Student: A tryptophan on a loop stands out in this site. The target is a DUF4065 domain-containing protein from Bacteroidales, possibly just one domain of it.

Target sequence: MNELTSLDYCKLIAWLAYHKYNVILNKTQMQKILFMCYGQYLASHNSPLFNDDIPKAWPFGPVFPRSYKRYSDGVPKDLTVSEKERFLKDKDTLRMITRTVDDYHTCSSTSLSEWSHKKGSPWEVTVFSNGKEKIAWNKVIDNSIISDFFNNDEWRNIF

Starting 87-residue minibinder: SLTAEQLRARIRSLPEAGDLSDDDSFVASIAASPNVTVRYLRAYLLMSKPLVKFQKEYKDSGDKKDFEELADKYGNQELDINDVDDQ

The two are predicted to dock like this:
Amino acid sequence: MNELTSLDYCKLIAWLAYHKYNVILNKTQMQKILFMCYGQYLASHNSPLFNDDIPKAWPFGPVFPRSYKRYSDGVPKDLTVSEKERFLKDKDTLRMITRTVDDYHTCSSTSLSEWSHKKGSPWEVTVFSNGKEKIAWNKVIDNSIISDFFNNDEWRNIF
Amino acid sequence: SLTAEQLRARIRSLPEAGDLSDDDSFVASIAASPNVTVRYLRAYLLMSKPLVKFQKEYKDSGDKKDFEELADKYGNQELDINDVDDQ
């Protein structure tokens, strides 16, 4: 049973970046790292990492609006013992999230945004889904599109 | 039609995205990237106007409006990238 929310995973990501590397992620870095975690989990489990927040195609790339709004002034850097215990119940997911933070905590907002806009990315497919001349922002990025993108390691190589 | 440099100039002149950008130079950095196509520059410029309107209306409401409903009001509208040439 998955009781953890997008807000919980933002706190985990923030805690890992701060605790391991003394890094405070900005909003763009947070949203892109969260999207990487979401996509990896979705590709390996065929179910979403969380259900409270739906990824949308915003001008600067994929955004989870609920967590974006909630943490517009920053994400708390601390986790309680109870919060840590909840994440430890799924060690494989915790390892994937930890690796993702390890690999990408140094990437700039610009680099991560450019990565998210690459040809064939979930954002690009979604924004241009009505043809090359008709676009919209705030469209839902379908889980099937995300899963296809993250189903192998090529997303790591398109930076 | 507008050239890539004319599009970049318009992007550099956009008001700050406020809550949606982490740094004053972020918009300029995207516009200056050698990997950005003309189609992408057009899309970015066209989406930025309703984004700014969304931010303004949400801030003006003092949190009284639903954030996601307001994003839907300004988003999910079909835009034609060729309309940017008329601006």

Tutor: That is target W137, which meets binder helices 3 and 4. All structures and binding outcomes here are computed predictions, not measurements. Each trial modifies the best design so far, the reference, and only improvements carry forward.

Student: Does binder P50S, in helix 3, give the target a stronger partner than the starting design?

Tutor: Yes, a stronger one is predicted, and it becomes the reference. Proline only rests against target W137. Serine keeps that contact and adds a hydrogen bond, which plausibly helps, although contacts also shift elsewhere.

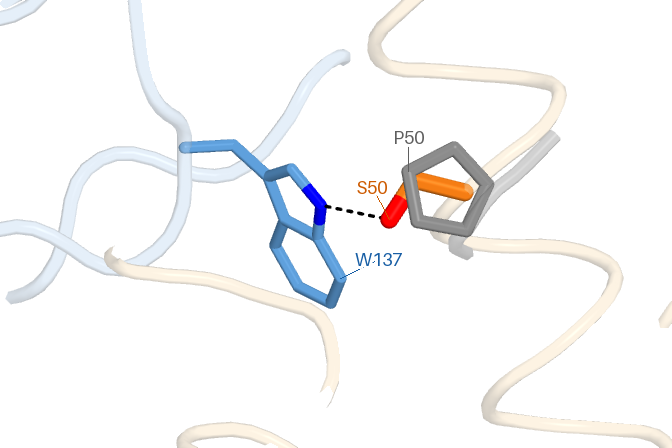
P50S beside target W137, with the old side chain gray, the new one orange and target residues blue. In every panel, a dashed line is a polar contact in that particular model; the discussion ignores those that don't recur across predictions.

Student: How does the loop replacement L79N alter recognition of the target?

Tutor: Predicted recognition is unchanged. Asparagine loses leucine's packing against target I135 but keeps the backbone hydrogen bond to it, suggesting that the main chain matters more here.

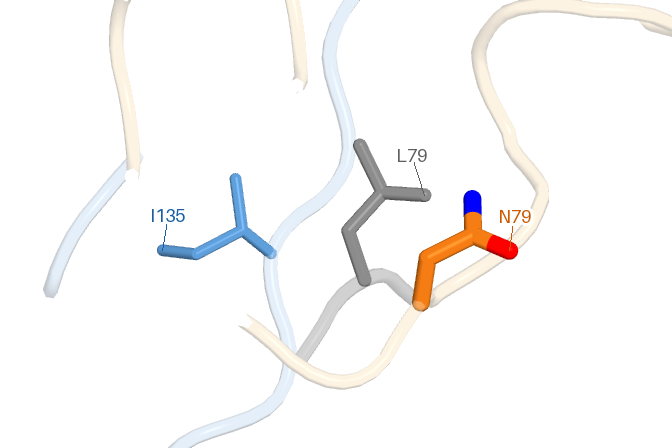
L79N beside target I135.

Student: Following D80Y, in the same loop, how does the binder compare with the reference?

Tutor: It is expected to bind comparably. Aspartate forms a salt bridge with target K134 but lies near the like-charged E133. Tyrosine still touches K134, and losing attraction and repulsion together may even out.

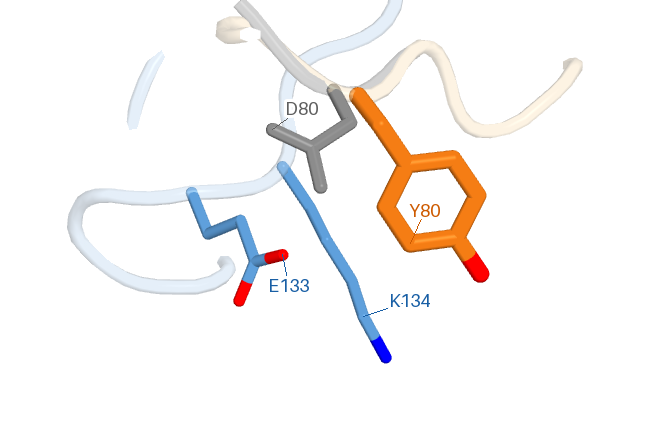
D80Y with target E133 and K134.

Student: Should a variant with F26L, F67W, A71M and N82S bind worse?

Tutor: No, about the same in the model. In helix 2, L26 gives up phenylalanine's contacts with target F60, S113 and H117, keeps T110 and reaches T28 and S109. In helix 4, the larger W67 adds target P65, while M71 settles against W58, P65, W137 and N138. S82 touches target E133 without asparagine's hydrogen bond. Gains may mask losses.

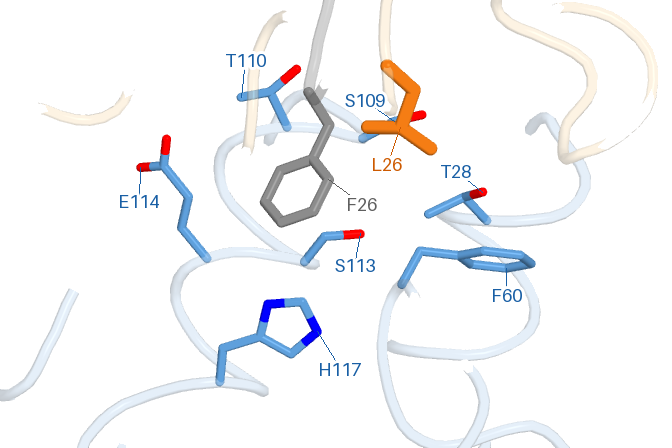
F26L among target T28, F60, S109, T110, S113, E114 and H117.

Student: Does S25D, in helix 2, sacrifice binding strength?

Tutor: No, predicted strength is preserved. Serine hydrogen-bonds to target T110, whereas aspartate only grazes it, so that bond seems dispensable.

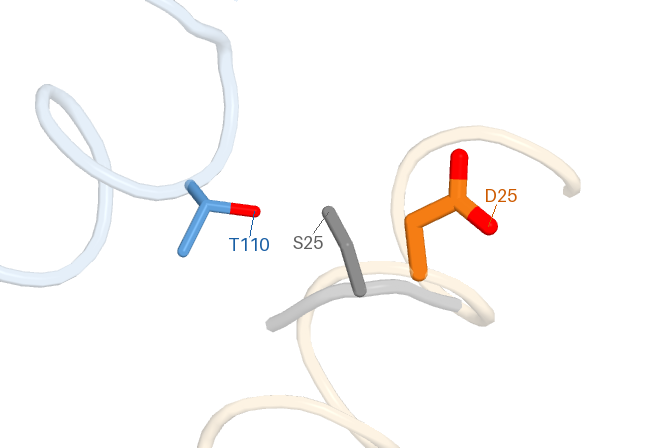
S25D beside target T110.

Student: Do D22I, D72N, N76P and I81A together make a stronger partner?

Tutor: No, a far weaker one is predicted. I22 loses aspartate's salt bridge with target K27, while N72 keeps the hydrogen bond to target N138. P76 loses asparagine's bonds to the backbone of target W137 and N138, and the small A81 no longer reaches target I135. Proline's rigidity may distort helix 4, but no single replacement can be blamed.

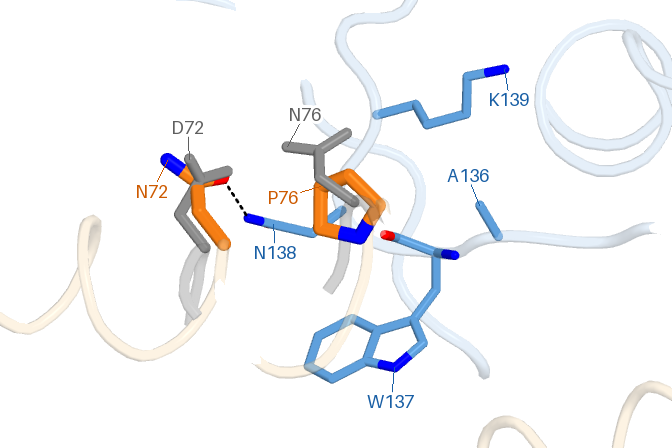
N76P and D72N near target A136, W137, N138 and K139.

Student: How does Y44F, in helix 3, alter recognition?

Tutor: Computed recognition improves, giving a new reference. Tyrosine only brushes target P59, while phenylalanine lies against F60 and H117. Shedding the polar hydroxyl probably lets the ring settle among these aromatic neighbours.

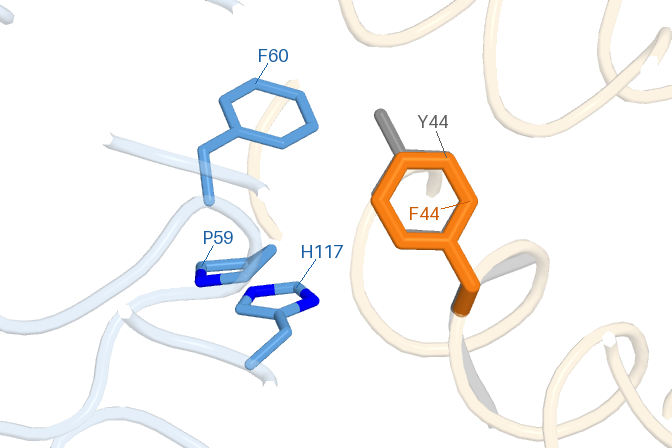
Y44F with target P59, F60 and H117.

Student: With S48A, one helical turn along, how does binding compare?

Tutor: It is predicted to be comparable. Serine scarcely meets target P59 and F60. Alanine's methyl does contact F60, but apparently adds too little to matter.

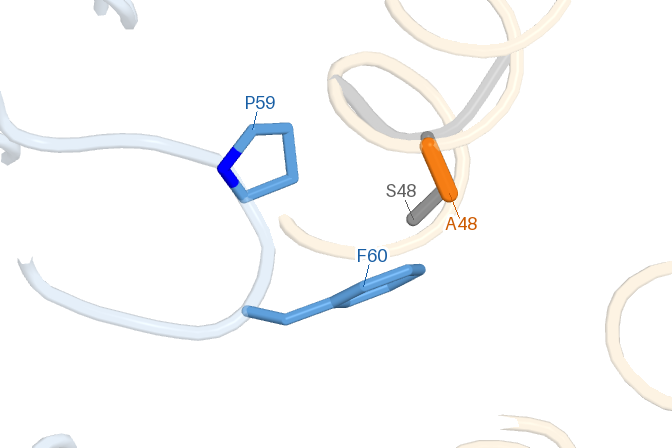
S48A near target P59 and F60.

Student: Should the Y74F variant, altered in helix 4, bind worse than the reference?

Tutor: No, it should bind about as well. Either ring only skims target W137, so the hydroxyl probably has little to do at the interface.

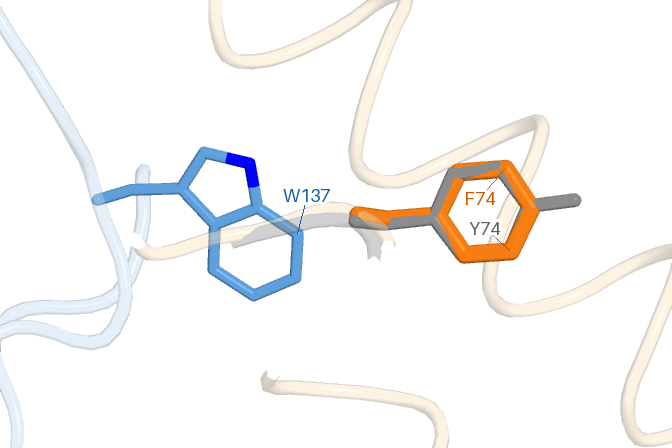
Y74F beside target W137.

Student: Does F67D sacrifice strength?

Tutor: Yes, predicted strength falls. Phenylalanine sits against target W58, Y68 and K69. Aspartate gains a salt bridge with K69 but abandons both aromatic neighbours, and the charge pair seems a poor substitute for that packing.

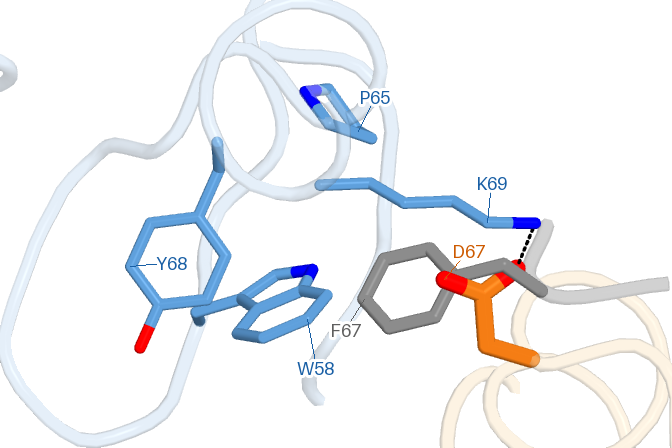
F67D among target W58, P65, Y68 and K69.

Student: Does E68K, next along the binder, make a stronger partner?

Tutor: No, an equivalent one in the model. Glutamate rests on target P65, while lysine finds no lasting contact. Tolerating a charge reversal suggests that this position contributes little.

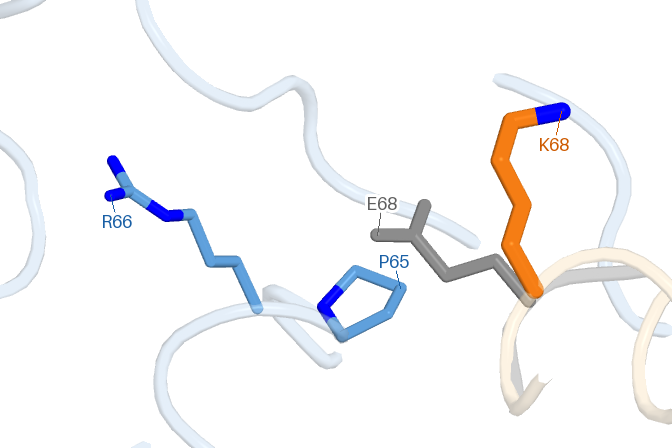
E68K near target P65 and R66.

Student: How do Y40R, M47K, A71E and L79K together alter recognition?

Tutor: Predicted recognition worsens greatly, and the binder cannot be placed reliably, so the new contacts are unknown. In the reference, Y40 hydrogen-bonds to target H117 and touches W123, while M47 nestles among target P59, W123, V127, I135 and W137. A71 makes only glancing contacts, and L79 bonds to target I135 through its backbone. Burying lysine in methionine's hydrophobic pocket would be costly, but that is an inference, since all four changed at once.

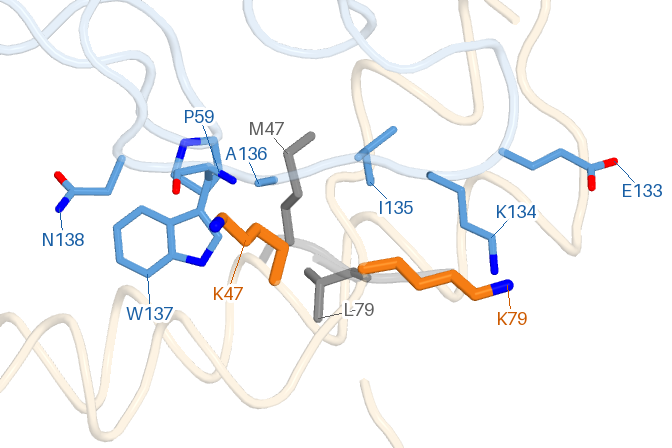
M47K and L79K laid onto the earlier design's pose, with target P59 and E133 through N138.

Student: Following P15A, S25A, Q55K and N76G, how does the binder compare?

Tutor: It is predicted to bind better, and all four enter the reference. Position 15, in helix 1, has no stable target contact either way, and position 25 still just grazes target T110. K55, in helix 3, hydrogen-bonds to target Y68, which glutamine hardly reached. G76 loses asparagine's bonds to target W137 and N138, so those are evidently not essential. The lysine bond or glycine's flexibility might help, but neither is tested alone.

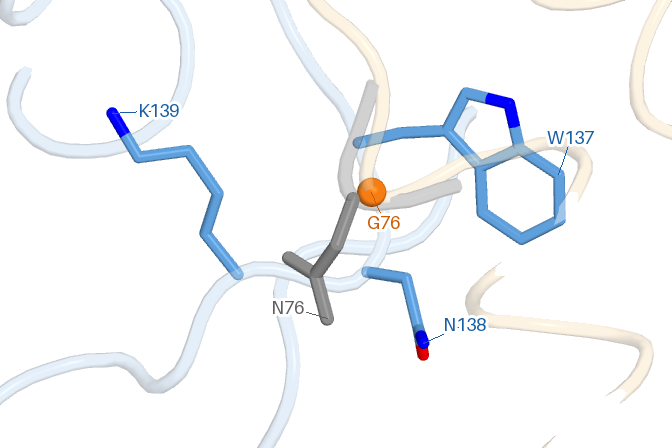
N76G near target W137, N138 and K139.

Student: Should the F67Y variant bind worse?

Tutor: No, about the same is expected. Tyrosine loses phenylalanine's contact with target Y68 but stays against W58 and K69. Tryptophan kept W58 too, and aspartate did not, which points to ring packing on W58 as the useful feature.

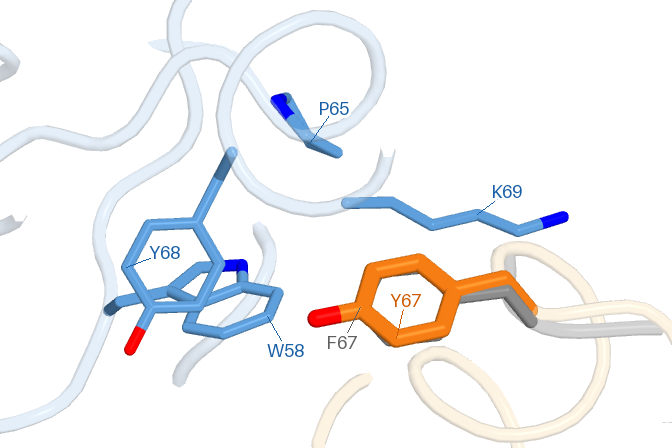
F67Y among target W58, P65, Y68 and K69.

Student: Does L79D sacrifice strength?

Tutor: No, computed strength holds. Like asparagine, aspartate gives up leucine's packing on target I135 and retains the backbone bond, which again appears to suffice.

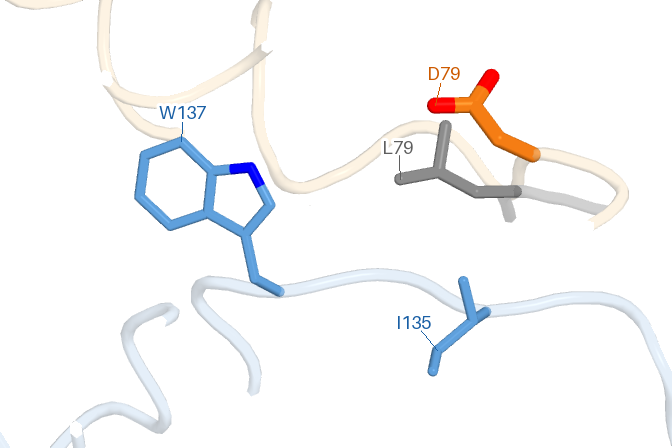
L79D with target I135 and W137.

Student: Does D80W give the target a stronger partner?

Tutor: No, the prediction is equivalent. Tryptophan lies against target E133 and K134, removing aspartate's repulsion with the former and salt bridge with the latter. Binder E78 now pairs with K134, perhaps compensating.

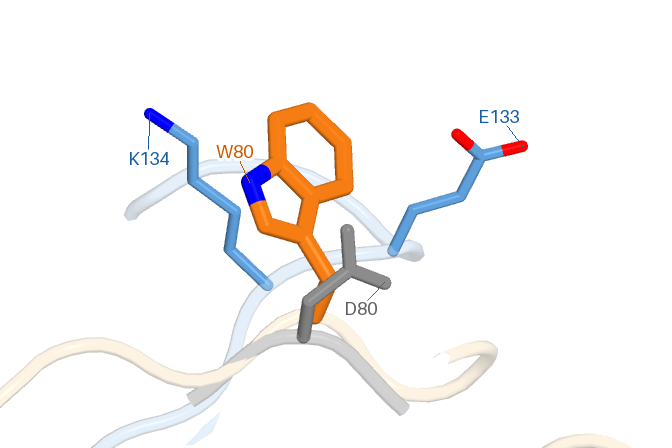
D80W with target E133 and K134.

Student: Which design is best overall?

Tutor: The one carrying P50S, Y44F, P15A, S25A, Q55K and N76G. Its complex is modelled with confidence, and it is predicted to bind far better than the start.

Final sequence: SLTAEQLRARIRSLAEAGDLSDDDAFVASIAASPNVTVRYLRAFLLMSKSLVKFKKEYKDSGDKKDFEELADKYGGQELDINDVDDQ

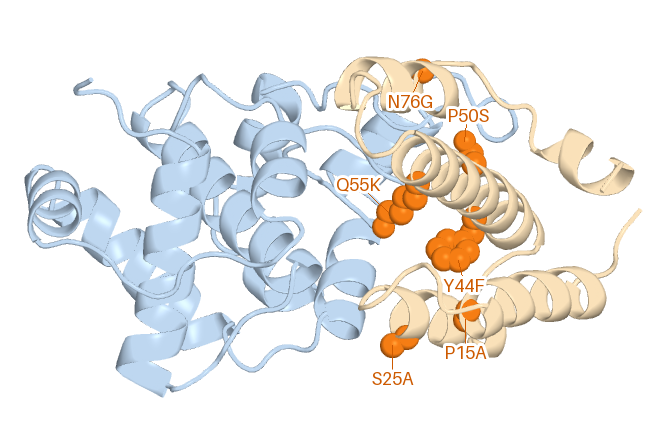
The final complex, with the target pale blue, the binder pale orange and side chains that differ from the start as orange spheres.

Student: What does this target want from a binder?

Tutor: The predictions favor a largely hydrophobic face against target W58, P59, F60 and W137. Binder M47, L51 and F54 supply much of it, with F26 also covering target F60, though none of these was varied alone. Single replacements support phenylalanine over tyrosine at binder position 44, a hydrogen-bonding serine over proline at 50, and an aromatic ring at 67.

Around that core, the favored design pairs binder G75, L79 and I81 with the backbone of target W137, I135 and E133, and hydrogen-bonds binder Y40 to target H117 and binder K55 to target Y68. Binder positions 25, 48, 68, 74, 79 and 80 tolerate the single replacements tried.

Avoid trading the ring at 67 for aspartate, even to gain a salt bridge. Be wary too of charge at 40 or 47, proline at 76, and stripping the contacts at 22 and 81, although those warnings come only from combined replacements.